Side-chain changes in a minibinder against ribosome-binding factor A

The surface that this 72-residue minibinder covered on ribosome-binding factor A, from the Parcubacteria group, comprised several strands and their neighbouring helices, with a mixture of aromatic, aliphatic and charged side chains. All structures and binding outcomes described here were computed, and none was measured.

Target sequence: MSHNAERLASFLGREVTEFLLRHAVMPEGAFFSVSRVLLDNALDKAQVFILIFPDKLAHESFTEIKHSEREVRKYIASRLKRHKIPHIKFVLDTTQTKQVRLEKLLENIENN

Starting binder sequence: QLERLERELIRIGLLIYSSNRLYMKSPEERRELAERFAENFVDHVRDEHDPGETFDEEELKDRFRRAARRLD

Predicted complex (target, then binder):
Amino acid sequence: MSHNAERLASFLGREVTEFLLRHAVMPEGAFFSVSRVLLDNALDKAQVFILIFPDKLAHESFTEIKHSEREVRKYIASRLKRHKIPHIKFVLDTTQTKQVRLEKLLENIENN
Amino acid sequence: QLERLERELIRIGLLIYSSNRLYMKSPEERRELAERFAENFVDHVRDEHDPGETFDEEELKDRFRRAARRLD
């Protein structure tokens, strides 16, 4: 991994989280975290993975977060002293939700 | 099953809380964040229960508070 790419990914994760915690319009009771930031080789596009809880609010919450992509990029541009600012693409992270569902299924099999 | 649901909700909540707390500037902000998480988990568990089922809301909050404190 490029040291520069790792530092940029960490920076993006922190700044995106800070912006969304202060500005995102979320359904009541929904929480999120940035679980992963993936940059392409050119550092031109950043995929920002969002974990949302509870699962029943994930789709609605993600829709609101996704509407913020342009404002988030503007915020990043104001804080990052670079000529090239990556385009931000939010991705819904379903990894933890899938793990919880699998654990519930396995528990039902053992109890039955 | 309620007990298993509560455990998984607390685990996921702690994952998100542990990330969010890094952006709090003071112990007061972290405590307030933990309280908001505890309340929202109670609200979520309440919404998942069938009508007529009850659970100890304050105990659920205390379980989250204790777990969050261990992260500090």

The first design changed phenylalanine 37 to isoleucine in the binder's second helix and was predicted to bind more tightly. The starting binder had no reliable placement on the target, whereas Ile37 rested against target Phe31. The smaller, branched side chain probably fitted that ring better, and this design became the current lead.

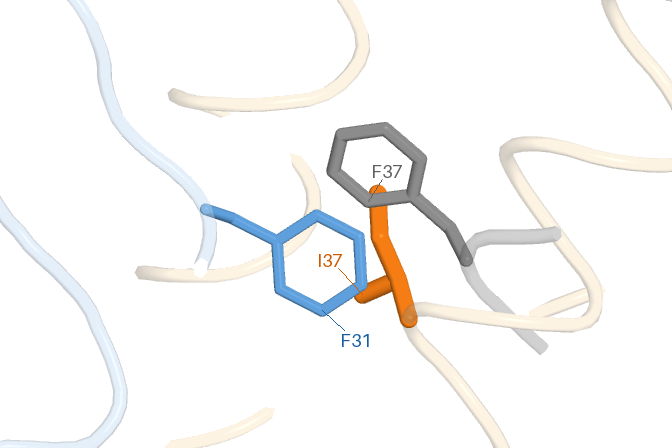
Phenylalanine 37 to isoleucine beside target Phe31, with the old side chain gray, the new one orange and target residues blue. Each close-up shows one of several predicted models, with close polar atoms joined by dashes; the discussion ignores those that don't recur across predictions.

Changing arginine 4 to isoleucine in the first helix left predicted binding about the same. Arg4 had lain against target Glu107 and formed a salt bridge with Glu110, while isoleucine only grazed Glu107. The contacts did not explain why this cost so little, and the change was not kept.

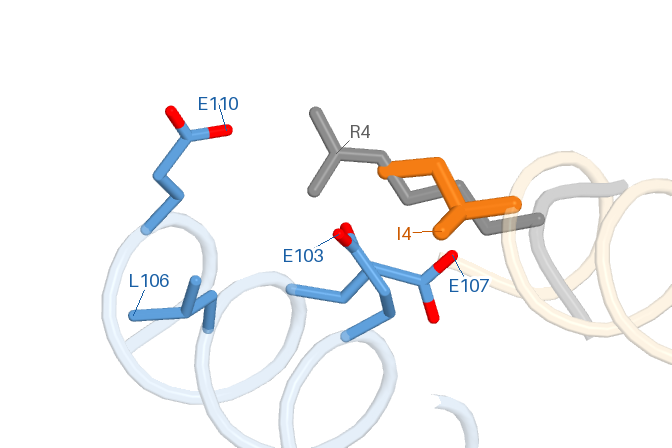
Arginine 4 to isoleucine, with target Glu103, Leu106, Glu107 and Glu110.

A design with tyrosine 23 to glutamine, also in the first helix, ranked worse. The ring had covered Thr17, Glu18 and Leu21 on a target helix, and without it the binder's placement became uncertain. Glutamine presumably could not supply the same broad packing surface.

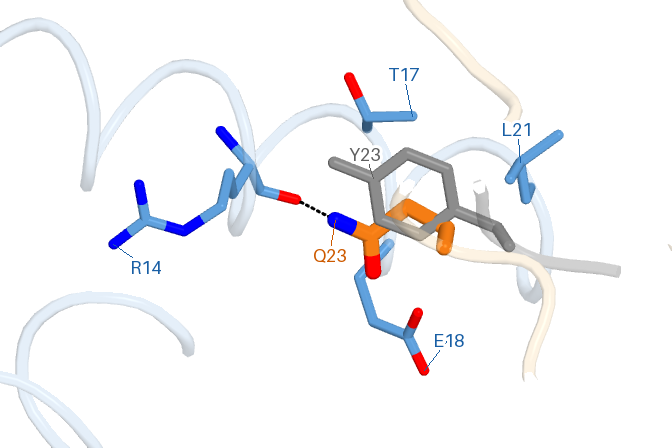
Tyrosine 23 to glutamine, with target Arg14, Thr17, Glu18 and Leu21.

Isoleucine 12 to alanine and histidine 44 to glutamate together gave a predicted loss. From different helices, both original residues had touched target Phe53, and Ile12 also reached target Val100. No dependable binding mode remained, perhaps because Phe53 lost cover, but neither change could be blamed alone.

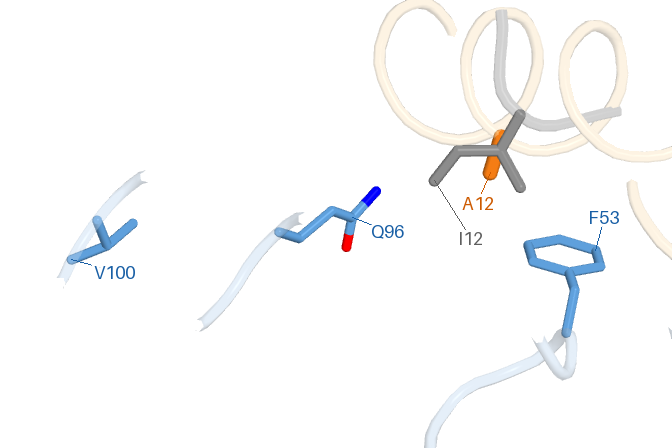
Isoleucine 12 to alanine, with target Phe53, Gln96 and Val100.

Leucine 15 to arginine, in the first helix, was predicted to improve binding and was carried forward. Leucine had met target Gln96, whereas arginine reached Leu51 on a target strand, possibly through its greater length. Binder Asn20 and Glu48 also gained contacts with target Leu21 and Lys104 respectively, although binder Ile16 left target Phe53.

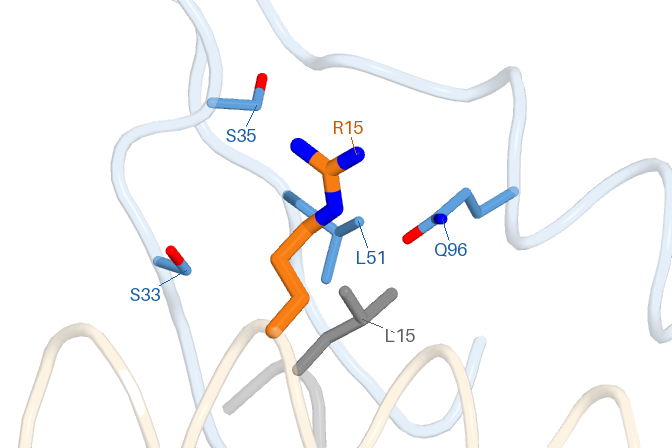
Leucine 15 to arginine, with target Ser33, Ser35, Leu51 and Gln96.

Combining leucine 2 to arginine with isoleucine 12 to alanine produced a large predicted loss. Leu2, near the binder's amino terminus, had only brushed target Glu107, while Ile12 had sat against target Phe53, Gln96 and Val100. Both designs containing Ala12 lacked a convincing placement, which cast suspicion on the shortened side chain without isolating its effect.

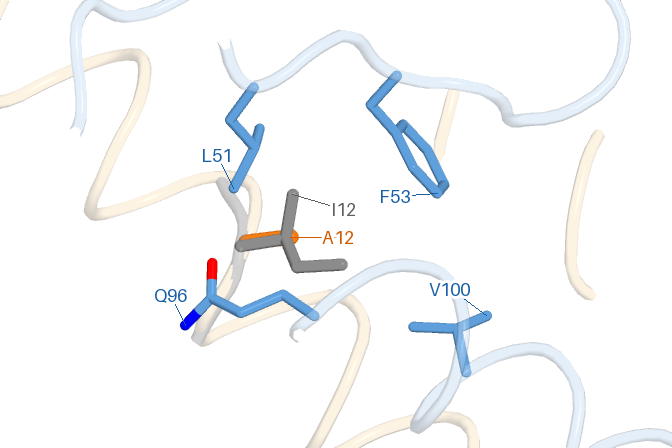
Isoleucine 12 to alanine, laid onto the earlier design's pose, with target Leu51, Phe53, Gln96 and Val100.

Arginine 36 to lysine, in the second helix, made no appreciable difference to the ranking. Both long, positive side chains lay against target Phe31. Added contacts elsewhere, including binder Leu33 with the same ring, brought no evident benefit, and the current lead stood.

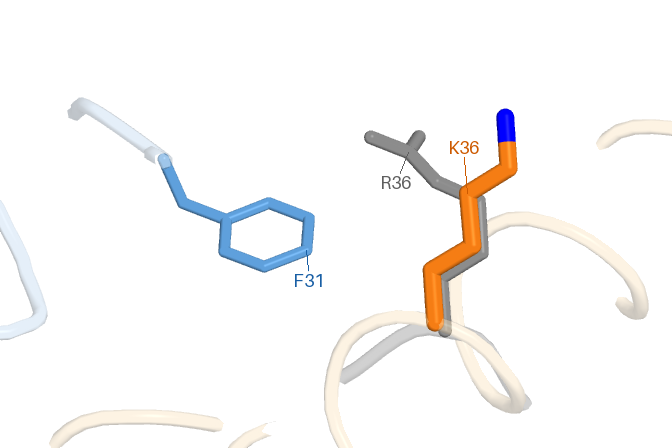
Arginine 36 to lysine, with target Phe31.

With tyrosine 23 changed to lysine, the binder was predicted to bind much more weakly. Tyr23 had hydrogen-bonded to the backbone of target Arg14 and packed against that residue, Thr17, Glu18 and Leu21. Lysine, like glutamine, left the complex poorly defined, suggesting that a flexible polar chain could not replace the phenolic ring.

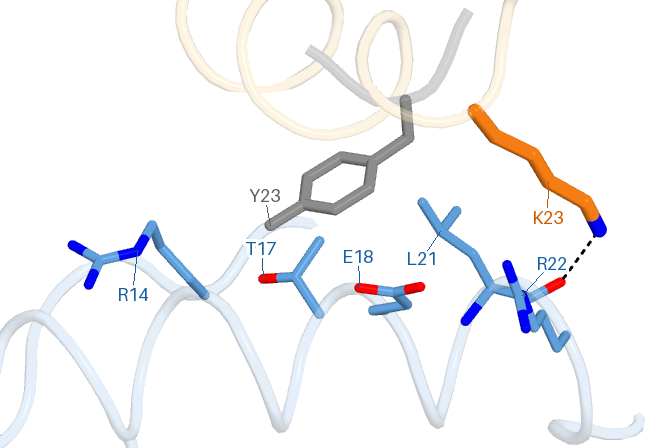
Tyrosine 23 to lysine, with target Arg14, Thr17, Glu18, Leu21 and Arg22.

Arginine 36 to leucine ranked far worse. Arginine had leaned on target Phe31, but the leucine design could not be placed with confidence. Since lysine was tolerated, the position probably needed length or a positive charge, which can interact favorably with an aromatic face.

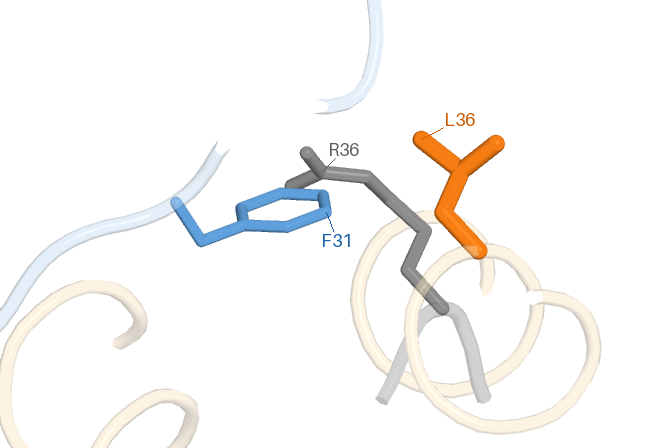
Arginine 36 to leucine, with target Phe31.

In a binder loop, glutamate 53 to glycine was expected neither to help nor to hurt. It removed a negative charge close to target Glu107, and glycine made no lasting contact. Any repulsion relieved was apparently minor, and Glu53 was retained.

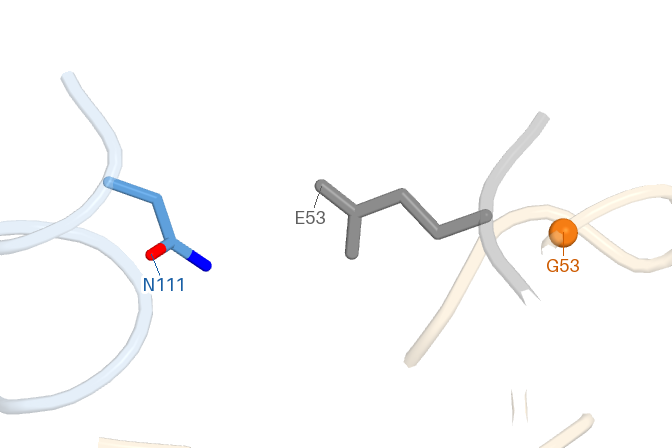
Glutamate 53 to glycine, with target Asn111.

Histidine 49 to alanine, also in a loop, gave a predicted gain and entered the current lead. Histidine's hydrogen bond to target Glu107 disappeared, and alanine found no steady partner. Instead, binder Gln1 and Glu3 made backbone hydrogen bonds to target Asn111 and Glu107 respectively, and binder Leu2 met target Lys104. Removing histidine may have let the amino terminus settle against this helix, outweighing packing lost elsewhere.

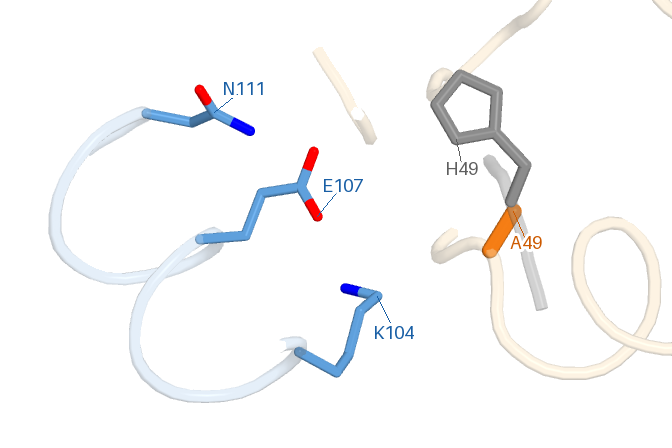
Histidine 49 to alanine, with target Lys104, Glu107 and Asn111.

Leucine 2 to glycine, paired with serine 19 to tyrosine, was predicted to impair binding severely. Leu2 had contacted target Lys104 and Glu107, while Ser19 in the first helix had skimmed target Thr17 and Ser33. The binder no longer had a credible placement, which could have reflected lost leucine packing, crowding by tyrosine or both.

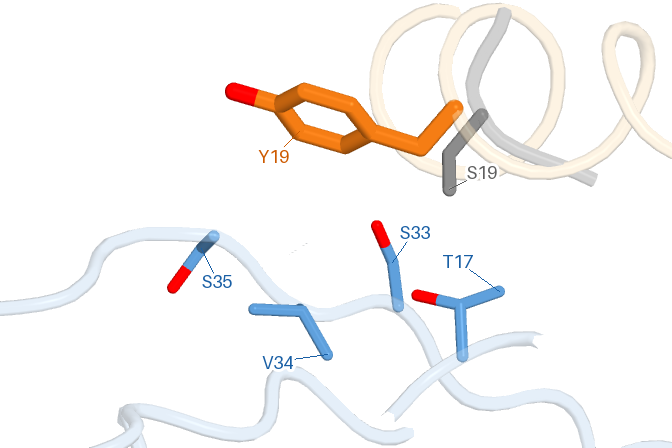
Serine 19 to tyrosine, with target Thr17, Ser33, Val34 and Ser35.

A design carrying arginine 15 to serine and alanine 49 to aspartate ranked far worse. Position 15 touched the target only lightly before and after, and position 49 had no steady contact in either case. However, the amino-terminal contacts that had accompanied Ala49 vanished. Aspartate may have been unwelcome near target Glu107, though the two changes were not separated.

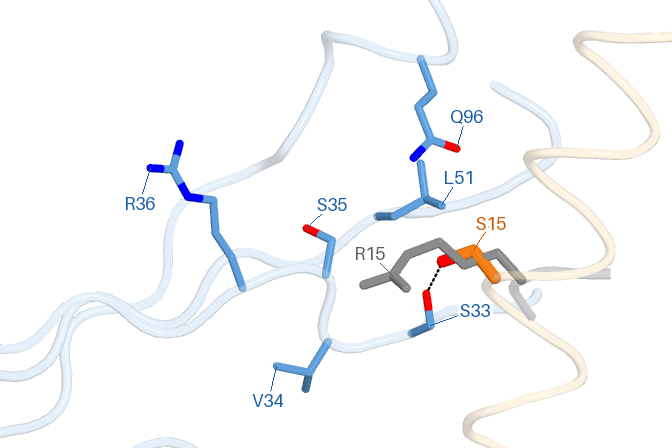
Arginine 15 to serine, with target Ser33, Ser35, Leu51 and Gln96 among the residues drawn.

Glutamate 3 to tyrosine and asparagine 40 to alanine together gave a large predicted gain, and both were kept. Position 3, at the start of the first helix, retained its backbone hydrogen bond to target Glu107. In the second helix, Asn40 had hydrogen-bonded to the backbone of target Gly29 and pressed against Phe31, Phe53 and Pro54, whereas alanine just grazed the two rings. The gain might have come from removing a polar group from that aromatic patch, a negative charge from beside an acidic helix, or both.

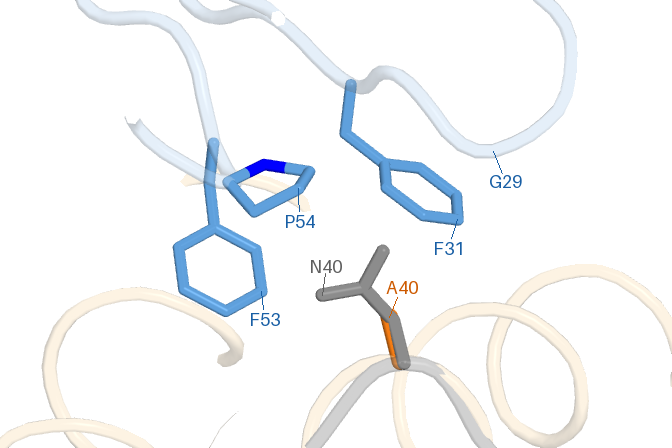
Asparagine 40 to alanine, with target Gly29, Phe31, Phe53 and Pro54.

Isoleucine 37 to tryptophan was expected to hurt binding greatly. Tryptophan reached target Phe53 as well as Phe31, but binder Gln1 and Leu2 lost contacts with the target's last helix. As with the original phenylalanine, a bulky ring here seemed to disturb the seating of the whole binder.

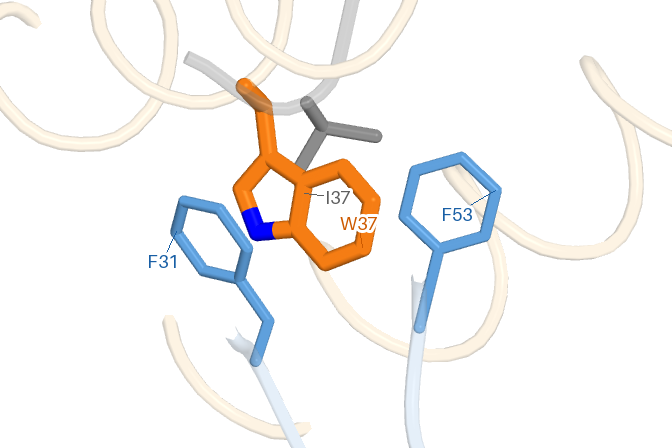
Isoleucine 37 to tryptophan, with target Phe31 and Phe53.

Changing alanine 40 to histidine gave a design predicted to bind more weakly. Histidine made fuller contact than alanine, lying against target Gly29 and Phe31, but binder Leu33 lost its contact with Phe31. This suggested that a small residue left more room for its neighbours to pack.

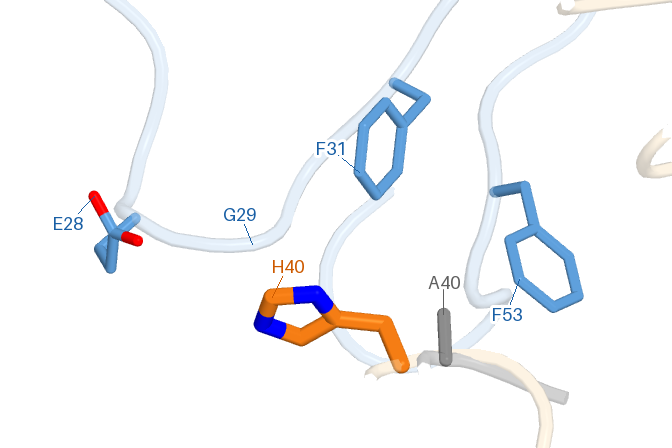
Alanine 40 to histidine, with target Glu28, Gly29, Phe31 and Phe53.

Tyrosine 3 to arginine ranked level with the current lead and was not adopted. The backbone hydrogen bond to target Glu107 persisted, although binder Arg7 lost its salt bridge to target Glu103. The ring thus appeared dispensable, while the earlier removal of glutamate might still have mattered.

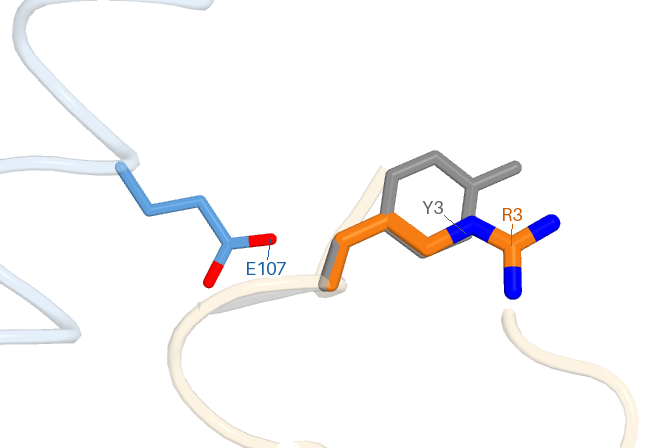
Tyrosine 3 to arginine, with target Glu107.

Asparagine 20 to methionine, in the first helix, brought a large predicted loss. Asn20 had packed against target Leu21 and hydrogen-bonded to the backbone of target Phe32. Methionine only brushed those residues and Phe31, and its lack of an amide to make that bond was the likely cause.

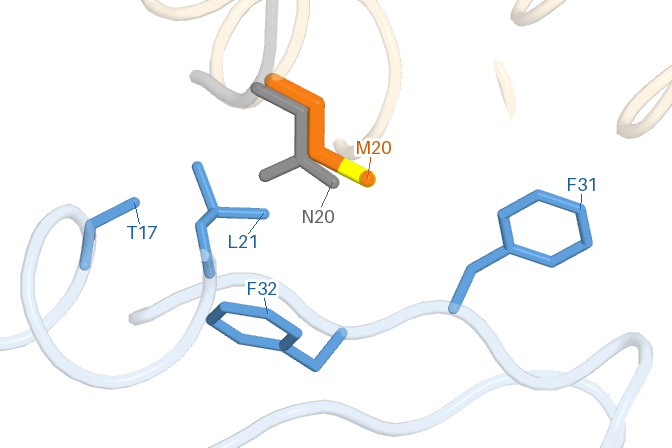
Asparagine 20 to methionine, with target Thr17, Leu21, Phe31 and Phe32.

The best design overall combined glutamate 3 to tyrosine, leucine 15 to arginine, phenylalanine 37 to isoleucine, asparagine 40 to alanine and histidine 49 to alanine. It ranked far better than the start and had a confidently predicted interface.

Final binder sequence: QLYRLERELIRIGLRIYSSNRLYMKSPEERRELAERIAEAFVDHVRDEADPGETFDEEELKDRFRRAARRLD

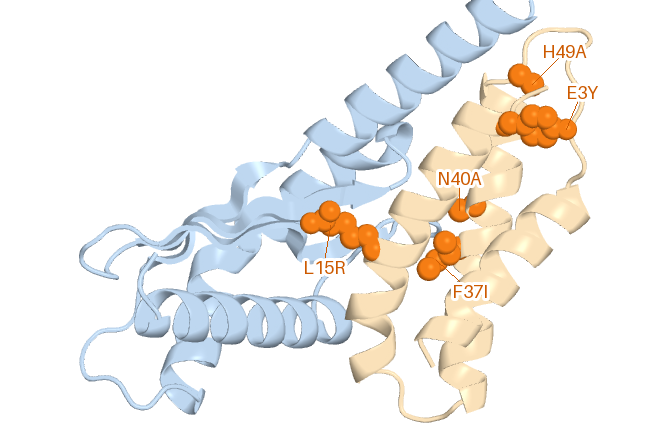
The final complex, with the target pale blue, the binder pale orange and side chains that differ from the start as orange spheres.

The predictions favored a binder that covered target Phe31 and Phe53 without crowding them. On the binder, that meant isoleucine at 37, a long positive side chain at 36, a small one at 40 and probably a substantial hydrophobic one at 12. Along the first helix, they favored arginine over leucine at 15, along with the amide of Asn20 and the phenolic ring of Tyr23, both hydrogen-bonded to target backbone. Alanine at 49 appeared to let the binder's amino terminus engage target Glu107 and Asn111, while positions 3, 4 and 53 tolerated some variation. The changes to avoid, by these predictions, were aromatic bulk at 37, histidine at 40, leucine at 36, methionine at 20 and flexible polar side chains at 23.